# Side-chain changes in a minibinder against a cyclic nucleotide-binding domain

The target is a cyclic nucleotide-binding domain-containing protein from a Planctomycetaceae bacterium. The site follows a helical stretch near the end of its sequence, where hydrophobic side chains lie among arginines, and extends onto neighboring strands and loops.

Target sequence: MEASSIQAALGRLAFAEEFSPDQLARLAELTARVQWEAGDVVFREGEVGIELYVVEEGRVDLVVSVPGRGTVRLQAVGPGEIFGWSSVYYMRPKTASALVVEPTRALALNGVMLRALCDSDFQLGYVITRRLLRVASERLKATRLQMLDLLSSRPDAHADGPKT

Starting binder, 82 residues: MSEDEELLELVDQVDDAVEDFEEKEEKTGKKIITKMFLLIKLIAEPNEVLIERIKYPKKNEKKELKVLKKAIKDVKKELAKN

The predicted pose of the binder on its target:
């Protein structure tokens, strides 16, 4: 009953059009629904976790604490978008905190089980990893844009270039 | 071109290379899945360097730029392999 509802939610994701009902059912077995309120923190810089999240409704901001400047937003994550993905593959400390900025519903996927599924079903695995590769590239672009924005707004925005 | 502008252009080239790779690669199999996970890991390295630079813009700037350039070169090299 609950798994069938999660399976339907997974089926509404854009990249899920390539999955059979059996593949969606297997994804549902490693997926749970989660909800957060504004002000909740899903994970903090330095934490290690095994879940990735797909936002269904709401918004989560990925932020870092910058000495002397406070909290800086790297990326906003909205409906249909993925966050928390990198910890699934590396068990690395999070490089950003995930701050909930409005009431949010999401799907939480177990990354260990997801990796195993990708290794046992190569068609599904390719679709998933292709999406994650795109997400990783988009995250890098977002961080690049934030660095540019911060460089232009610092008190010495001219950098340590030529000064007479 | 400043070193920051050069790095930002190199990062932008990663996105183009990923698009080219995705357009021509439709095969499935264990080798491609392993390669995809490796690519995802390799792309995370430049992102981590950029975040460190955002947090500590004056700390070891020259050294961080060299590390970032190498990380981006490694990503592009892996994306070009078949």
């Amino acid at each position: 009953m609950e798994a069938s509802s999660i399976q339907a939610a997974l089926g509404r994701l854009a990249f899920a059009e390539e999955f059979s009902p059996d593949q969606l059912a297997r994804l549902a077995e490693l997926t749970a629904r989660v909800q957060w309120e504004a002000g909740d923190v899903v994970f903090r810089e330095g934490e290690v976790g095994i879940e990735l999240y797909v936002v269904e409704e709401g918004r989560v901001d990925l932020v870092v604490s910058v000495p002397g400047r406070g909290t800086v937003r790297l990326q906003a994550v909205g409906p249909g978008e993925i966050f928390g993905w990198s910890s699934v593959y590396y068990m690395r400390p999070k490089t950003a905190s995930a701050l909930v900025v409005e009431p949010t519903r999401a799907l939480a996927l177990n990354g260990v089980m997801l990796r195993a599924l990708c290794d046992s079903d190569f068609q599904l695995g390719y679709v998933i990893t292709r999406r994650l590769l795109r997400v990783a590239s988009e995250r890098l672009k977002a961080t690049r844009l934030q660095m540019l924005d911060l460089l232009s707004s610092r008190p010495d925005a001219h950098a340590d270039g030529p000064k007479t | 071109m400043s070193e920051d502008e050069e790095l930002l252009e190199l990062v932008d080239q990663v996105d183009d290379a990923v698009e080219d790779f995705e357009e021509k690669e439709e095969k499935t199999g264990k080798k491609i899945i392993t390669k995809m996970f490796l690519l995802i890991k390799l792309i995370a390295e430049p992102n981590e360097v950029l975040i460190e630079r955002i947090k500590y813009p004056k700390k070891n700037e020259k050294k961080e730029l060299k590390v970032l350039k190498k990380a981006i070169k490694d990503v592009k090299k892996e994306l070009a392999k078949n």

The binder's first two helices lie along the target from about Phe122 to Leu150, and the second also reaches target Trp85, Tyr89 and Arg92. All structures and effects described here are predicted, and none comes from measurement.

## Trial 1: L50F

L50F, in the binder's second helix, reduces predicted binding. Leu50 sits against target Thr143, Arg144 and Met147. Phenylalanine trades Arg144 for Leu140, and the nearby hydrogen bond from binder Asn47 to target Thr143 disappears. The ring may be too bulky to fit without disturbing its neighbors, and leucine stays.

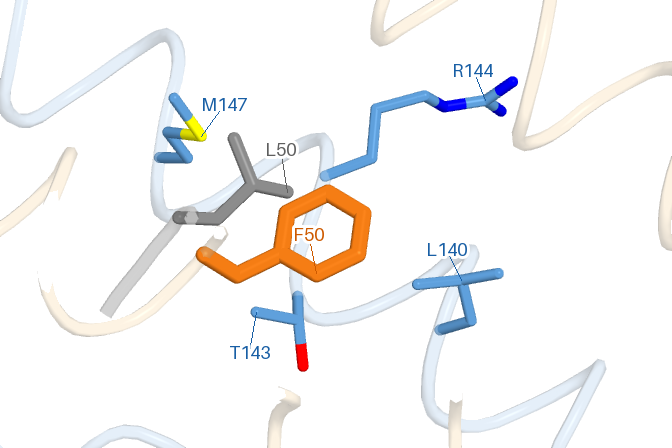
L50F, with the old side chain in gray, the new one in orange, and target Leu140, Thr143, Arg144 and Met147 in blue. These views use one predicted model apiece and draw its polar contacts as dashes; the text counts only contacts that most of the models share.

## Trial 2: K58R

With K58R, predicted binding is unchanged. The position lies in the loop after the binder's second helix, where neither lysine nor arginine holds a lasting contact with the target. Exchanging one positive side chain for another seems to matter little here, and the change is not kept.

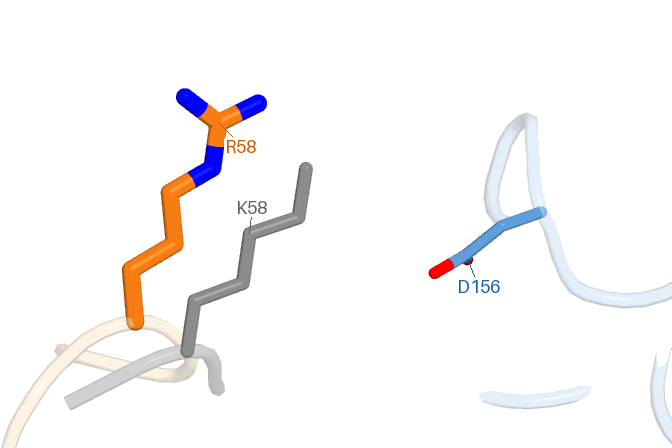
K58R, shown with target Asp156.

## Trial 3: P57D

P57D, in the same loop, leaves predicted affinity about where it was. Pro57 has no stable partner, and aspartate only grazes target Arg154. Binder Tyr56 loses its contact with target Pro67, while binder Arg53 comes near the like charge of Arg154, which may offset any attraction. Proline remains.

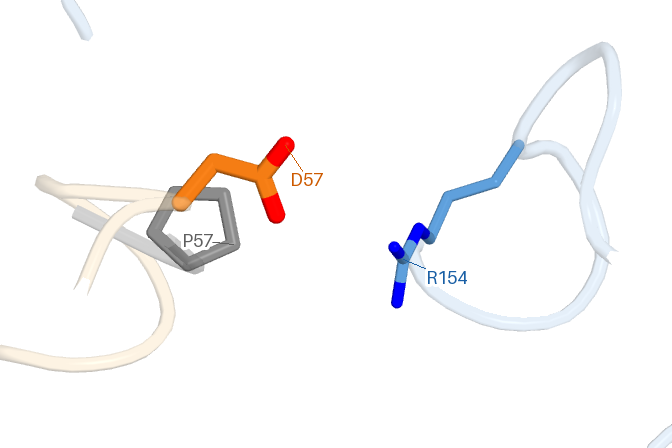
P57D beside target Arg154.

## Trial 4: E22K and I54R

Together, E22K and I54R make no appreciable difference to the modelled interaction. In the first helix, Glu22 gives up a salt bridge to target Arg134 and a backbone hydrogen bond with Arg130, and lysine rests on target Tyr126 instead. In the second, Arg54 retains isoleucine's contacts with target Gln146, Met147 and Leu150 and adds a hydrogen bond to the Thr143 backbone. The effects may cancel, or both may be small. Neither change is carried forward.

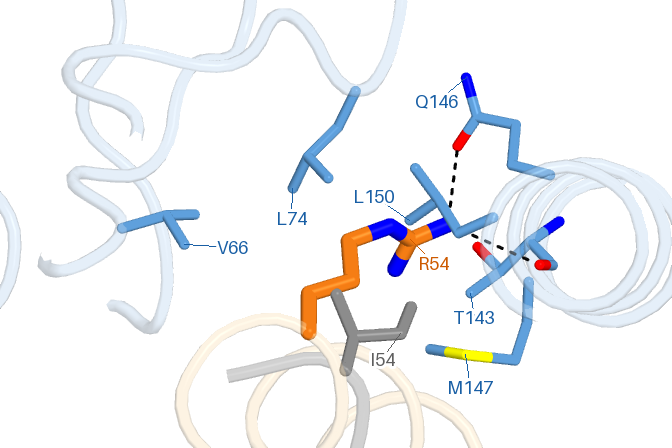
I54R among target Thr143, Gln146, Met147 and Leu150.

## Trial 5: N47Q

N47Q brings a predicted gain. Asn47, in the binder's second helix, touches target Leu140 and hydrogen-bonds to Thr143. Glutamine does both and also packs against Thr143, so its extra methylene probably improves the fit while preserving the polar interaction. Farther away, binder Glu25 gains a hydrogen bond to target Tyr126. This becomes the best design so far.

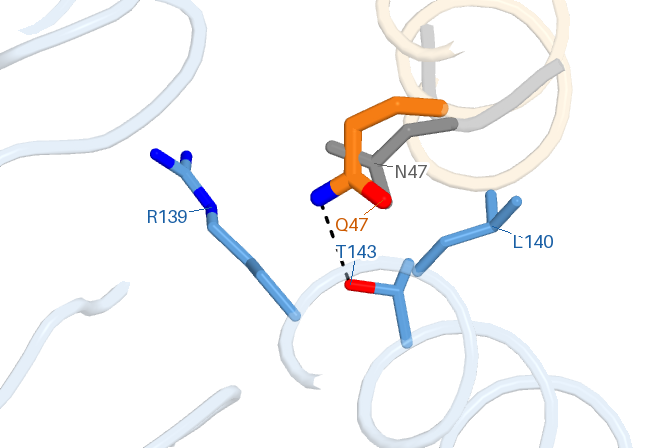
N47Q with target Arg139, Leu140 and Thr143.

## Trial 6: F37W

F37W is disfavored by the calculation. Phe37, in the second helix, lies against target Arg115, Cys118 and Thr129, and tryptophan additionally reaches Leu132. However, binder Asp12 loses a salt bridge to target Arg144, and binder Glu25 its hydrogen bond to target Tyr126. The larger ring may shift how the binder sits. Phenylalanine is retained.

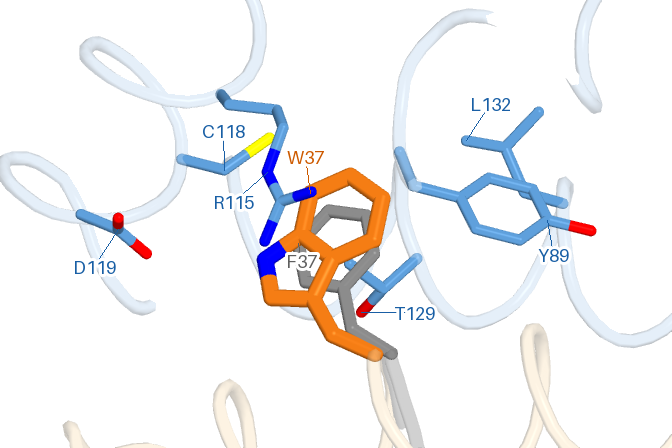
F37W with target Arg115, Cys118, Thr129 and Leu132.

## Trial 7: I33V and I54L

Predicted affinity is tested next with I33V and I54L combined, and it falls. Early in the second helix, Val33 keeps target Gly125 and Tyr126 but exchanges Cys118 for Phe122. At the far end, Leu54 keeps target Met147 and Leu150 but loses Gln146. Side-chain shape appears to matter even when hydrophobic character is preserved, though the loss cannot be assigned to either change. Both isoleucines stay.

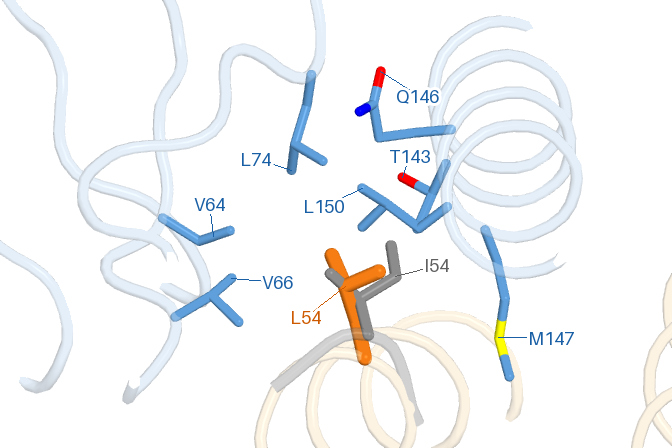
I54L near target Gln146, Met147 and Leu150.

## Trial 8: E22L

With E22L, the modelled interaction gets stronger. In the best design so far, Glu22 touches only target Leu133, without the salt bridge seen at the start. Leucine packs against target Arg130, Leu133 and Arg134 and has a backbone hydrogen bond with Arg130. It probably suits the nonpolar surface formed by Leu133 and the arginine stems. Binder Glu19 also gains a salt bridge to target Lys141, and binder Thr28 a hydrogen bond to the backbone of target Phe122. E22L is carried forward with N47Q.

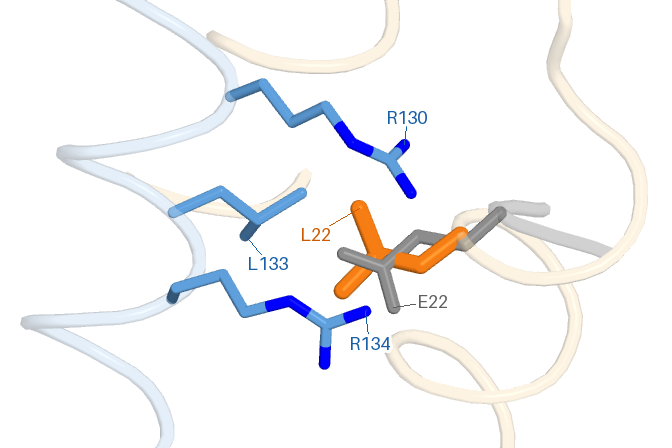
E22L with target Arg130, Leu133 and Arg134.

## Trial 9: F37W with Leu22 present

F37W, now made alongside Leu22, gives a predicted loss. Tryptophan adds contacts with target Cys118 and Leu132 and a hydrogen bond to Asp119, but gives up phenylalanine's packing and backbone hydrogen bond with Tyr89. Binder Thr28 also lets go of target Phe122. As in trial 6, local additions come with losses elsewhere, suggesting that the ring is too large. The change is dropped.

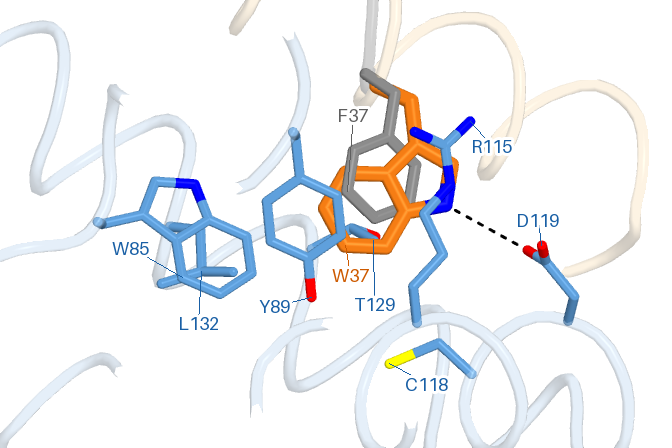
F37W among target Tyr89, Arg115, Cys118, Asp119, Thr129 and Leu132.

## Trial 10: L50Q

L50Q weakens the modelled interaction. Glutamine touches the same target residues as leucine, Thr143, Arg144 and Met147, while distant binder Thr28 loses its hold on target Phe122. The local contacts do not explain the result, although partly burying an amide without a hydrogen-bond partner could be costly. Leu50 stays.

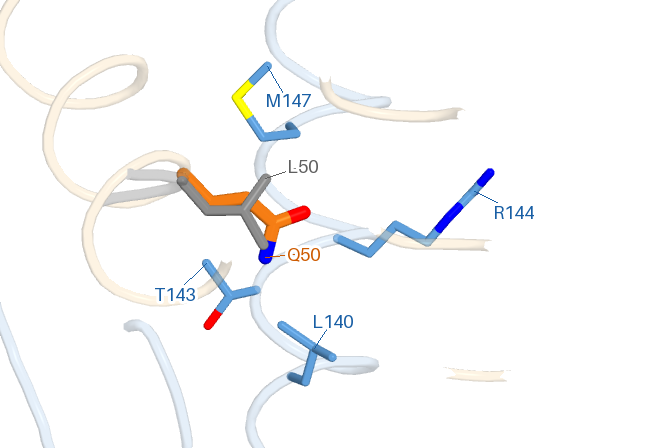
L50Q with target Leu140, Thr143, Arg144 and Met147.

## Trial 11: I33T

After I33T, predicted binding is reduced. Ile33 covers target Phe122, Gly125 and Tyr126, whereas threonine touches only Cys118, and binder Thr28 separates from Phe122 as well. A smaller, more polar side chain probably cannot fill this aromatic patch, and the change is discarded.

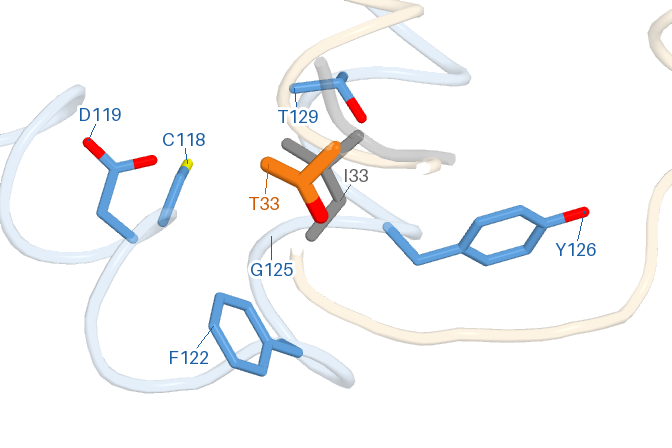
I33T with target Cys118, Phe122, Gly125 and Tyr126.

## Trial 12: R53Q and I54G

The pair R53Q and I54G lowers predicted affinity. Binder Arg53 leans on target Met147, but glutamine finds no steady partner. Gly54 only brushes target Val66, Met147 and Leu150, where isoleucine packs against Gln146, Met147 and Leu150. Lost packing is a likely cause, and glycine may also loosen the end of the helix, but the two changes are not separated here. Neither is kept.

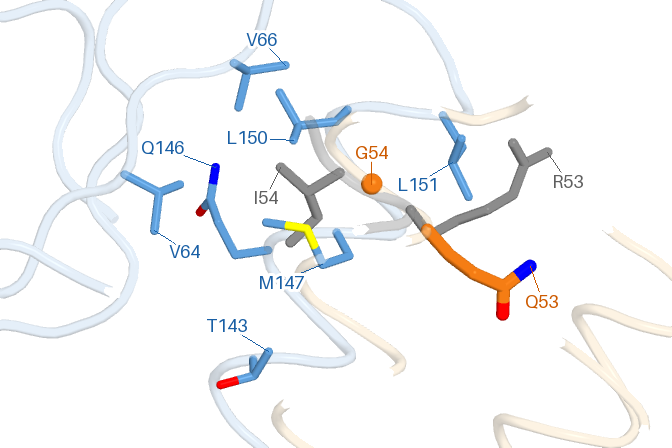
R53Q and I54G with target Val66, Gln146, Met147 and Leu150.

## Trial 13: I40F and K41E

Combining I40F and K41E in the second helix produces a predicted loss. Phe40 retains target Tyr89, Leu132 and Leu133 but trades Trp85 for Thr129. Binder position 41 moves from target Tyr89 to Tyr90 as its charge reverses. The ring may fit this hydrophobic cluster poorly, or the lysine's contact may be missed. The best design so far stands.

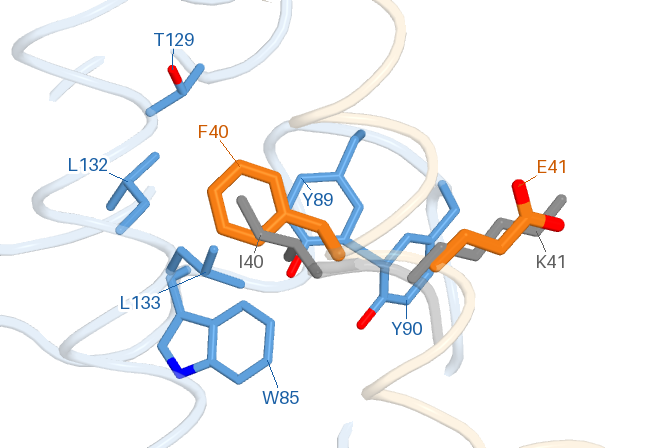
I40F and K41E among target Trp85, Tyr89, Tyr90, Thr129, Leu132 and Leu133.

## Trial 14: P46A and Q47D

P46A and Q47D together improve predicted binding. Ala46 touches target Leu140, as proline does. Asp47 leaves Leu140, keeps the hydrogen bond to target Thr143, adds one to Thr95 and lies against Arg139, whose positive charge should suit a carboxylate. Binder Ala44 also meets target Trp85. Removing a proline may steady the second helix, so either change could be responsible. Both enter the best design so far.

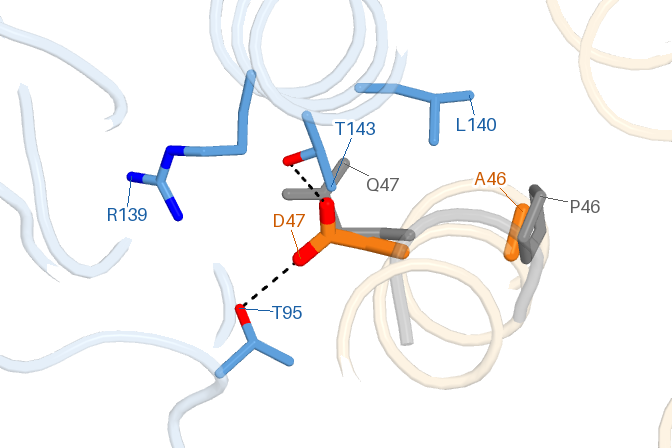
P46A and Q47D with target Thr95, Arg139, Leu140 and Thr143.

## Trial 15: Y56E

Y56E is neither favored nor disfavored by the calculation. In the binder's loop, Tyr56 rests on target Pro67, while glutamate makes no persistent contact. Binder Lys55 gains a hydrogen bond to the backbone of target Ser65, which may compensate, or the tyrosine may simply contribute little. Tyr56 is retained.

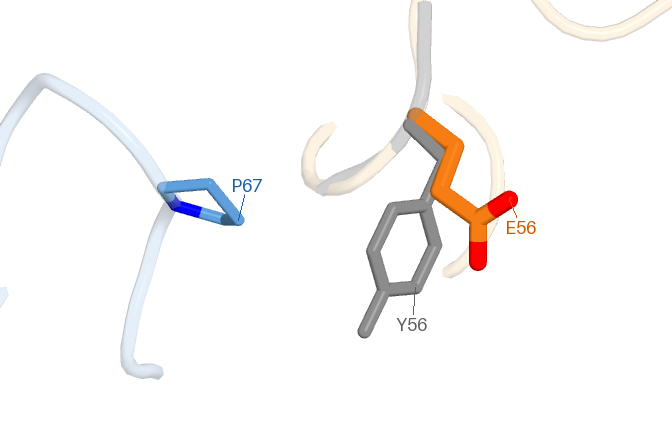
Y56E beside target Pro67.

## Trial 16: L7V and E48K

With L7V and E48K, predicted affinity holds about level. In the first helix, shortening Leu7 to valine leaves only a faint contact with target Met147. In the second, Lys48 still touches target Thr95 but lacks glutamate's salt bridge to Arg92. That bridge seems dispensable, at least in this pairing. Neither change is adopted.

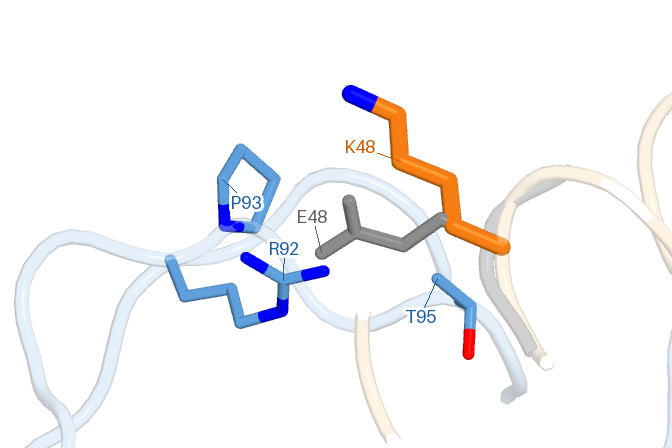
E48K with target Arg92, Pro93 and Thr95.

## The final design: E22L, P46A and N47D

The best design overall comes from trial 14 and carries E22L, P46A and N47D, the last reached by way of glutamine. Its predicted gain over the start is large, and its interface is modelled with confidence.

Final binder: MSEDEELLELVDQVDDAVEDFLEKEEKTGKKIITKMFLLIKLIAEADEVLIERIKYPKKNEKKELKVLKKAIKDVKKELAKN

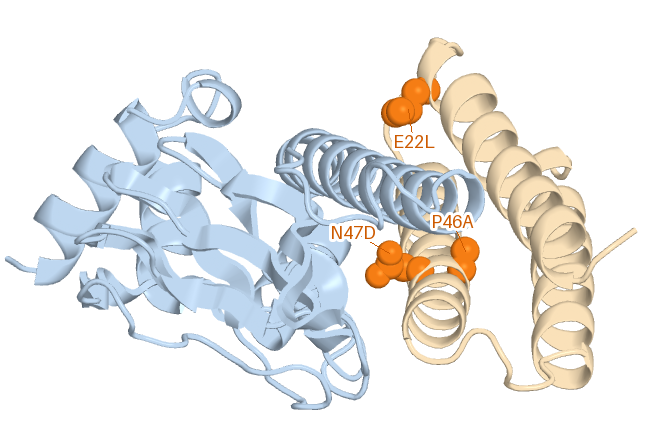
The whole final complex, with the target in pale blue, the binder in pale orange and the side chains that differ from the start as orange spheres.

## What this target wants from a binder

The predictions favor a hydrophobic stripe along the binder's second helix. Binder Ile33, Met36, Phe37 and Ile40 cover the target around Tyr126, Thr129, Leu133 and Trp85. Binder Ile43, Leu50 and Ile54 continue past target Leu140 to Met147 and Leu150. On the first helix, leucine is favored over glutamate at position 22, facing target Arg130 and Leu133, while binder Asp12 and Glu19 pair with target Arg144 and Lys141.

Within the stripe, binder position 47 appears to need a hydrogen-bonding side chain for target Thr143. The favored arrangement is aspartate, which also reaches target Thr95 and Arg139, together with alanine at binder position 46.

The calculations argue against larger rings or polar groups at the hydrophobic positions tested alone: on the binder, avoid Trp37, Phe50, Gln50 and Thr33. Val33, Phe40, Glu41, Gln53, Leu54 and Gly54 are disfavored only as members of pairs, so their individual costs are uncertain. The changes tried at binder loop positions 56 to 58 leave predicted binding unchanged. Overall, the predictions favor nonpolar side chains sized to the target's helical surface, with a well-placed polar group beside target Thr143.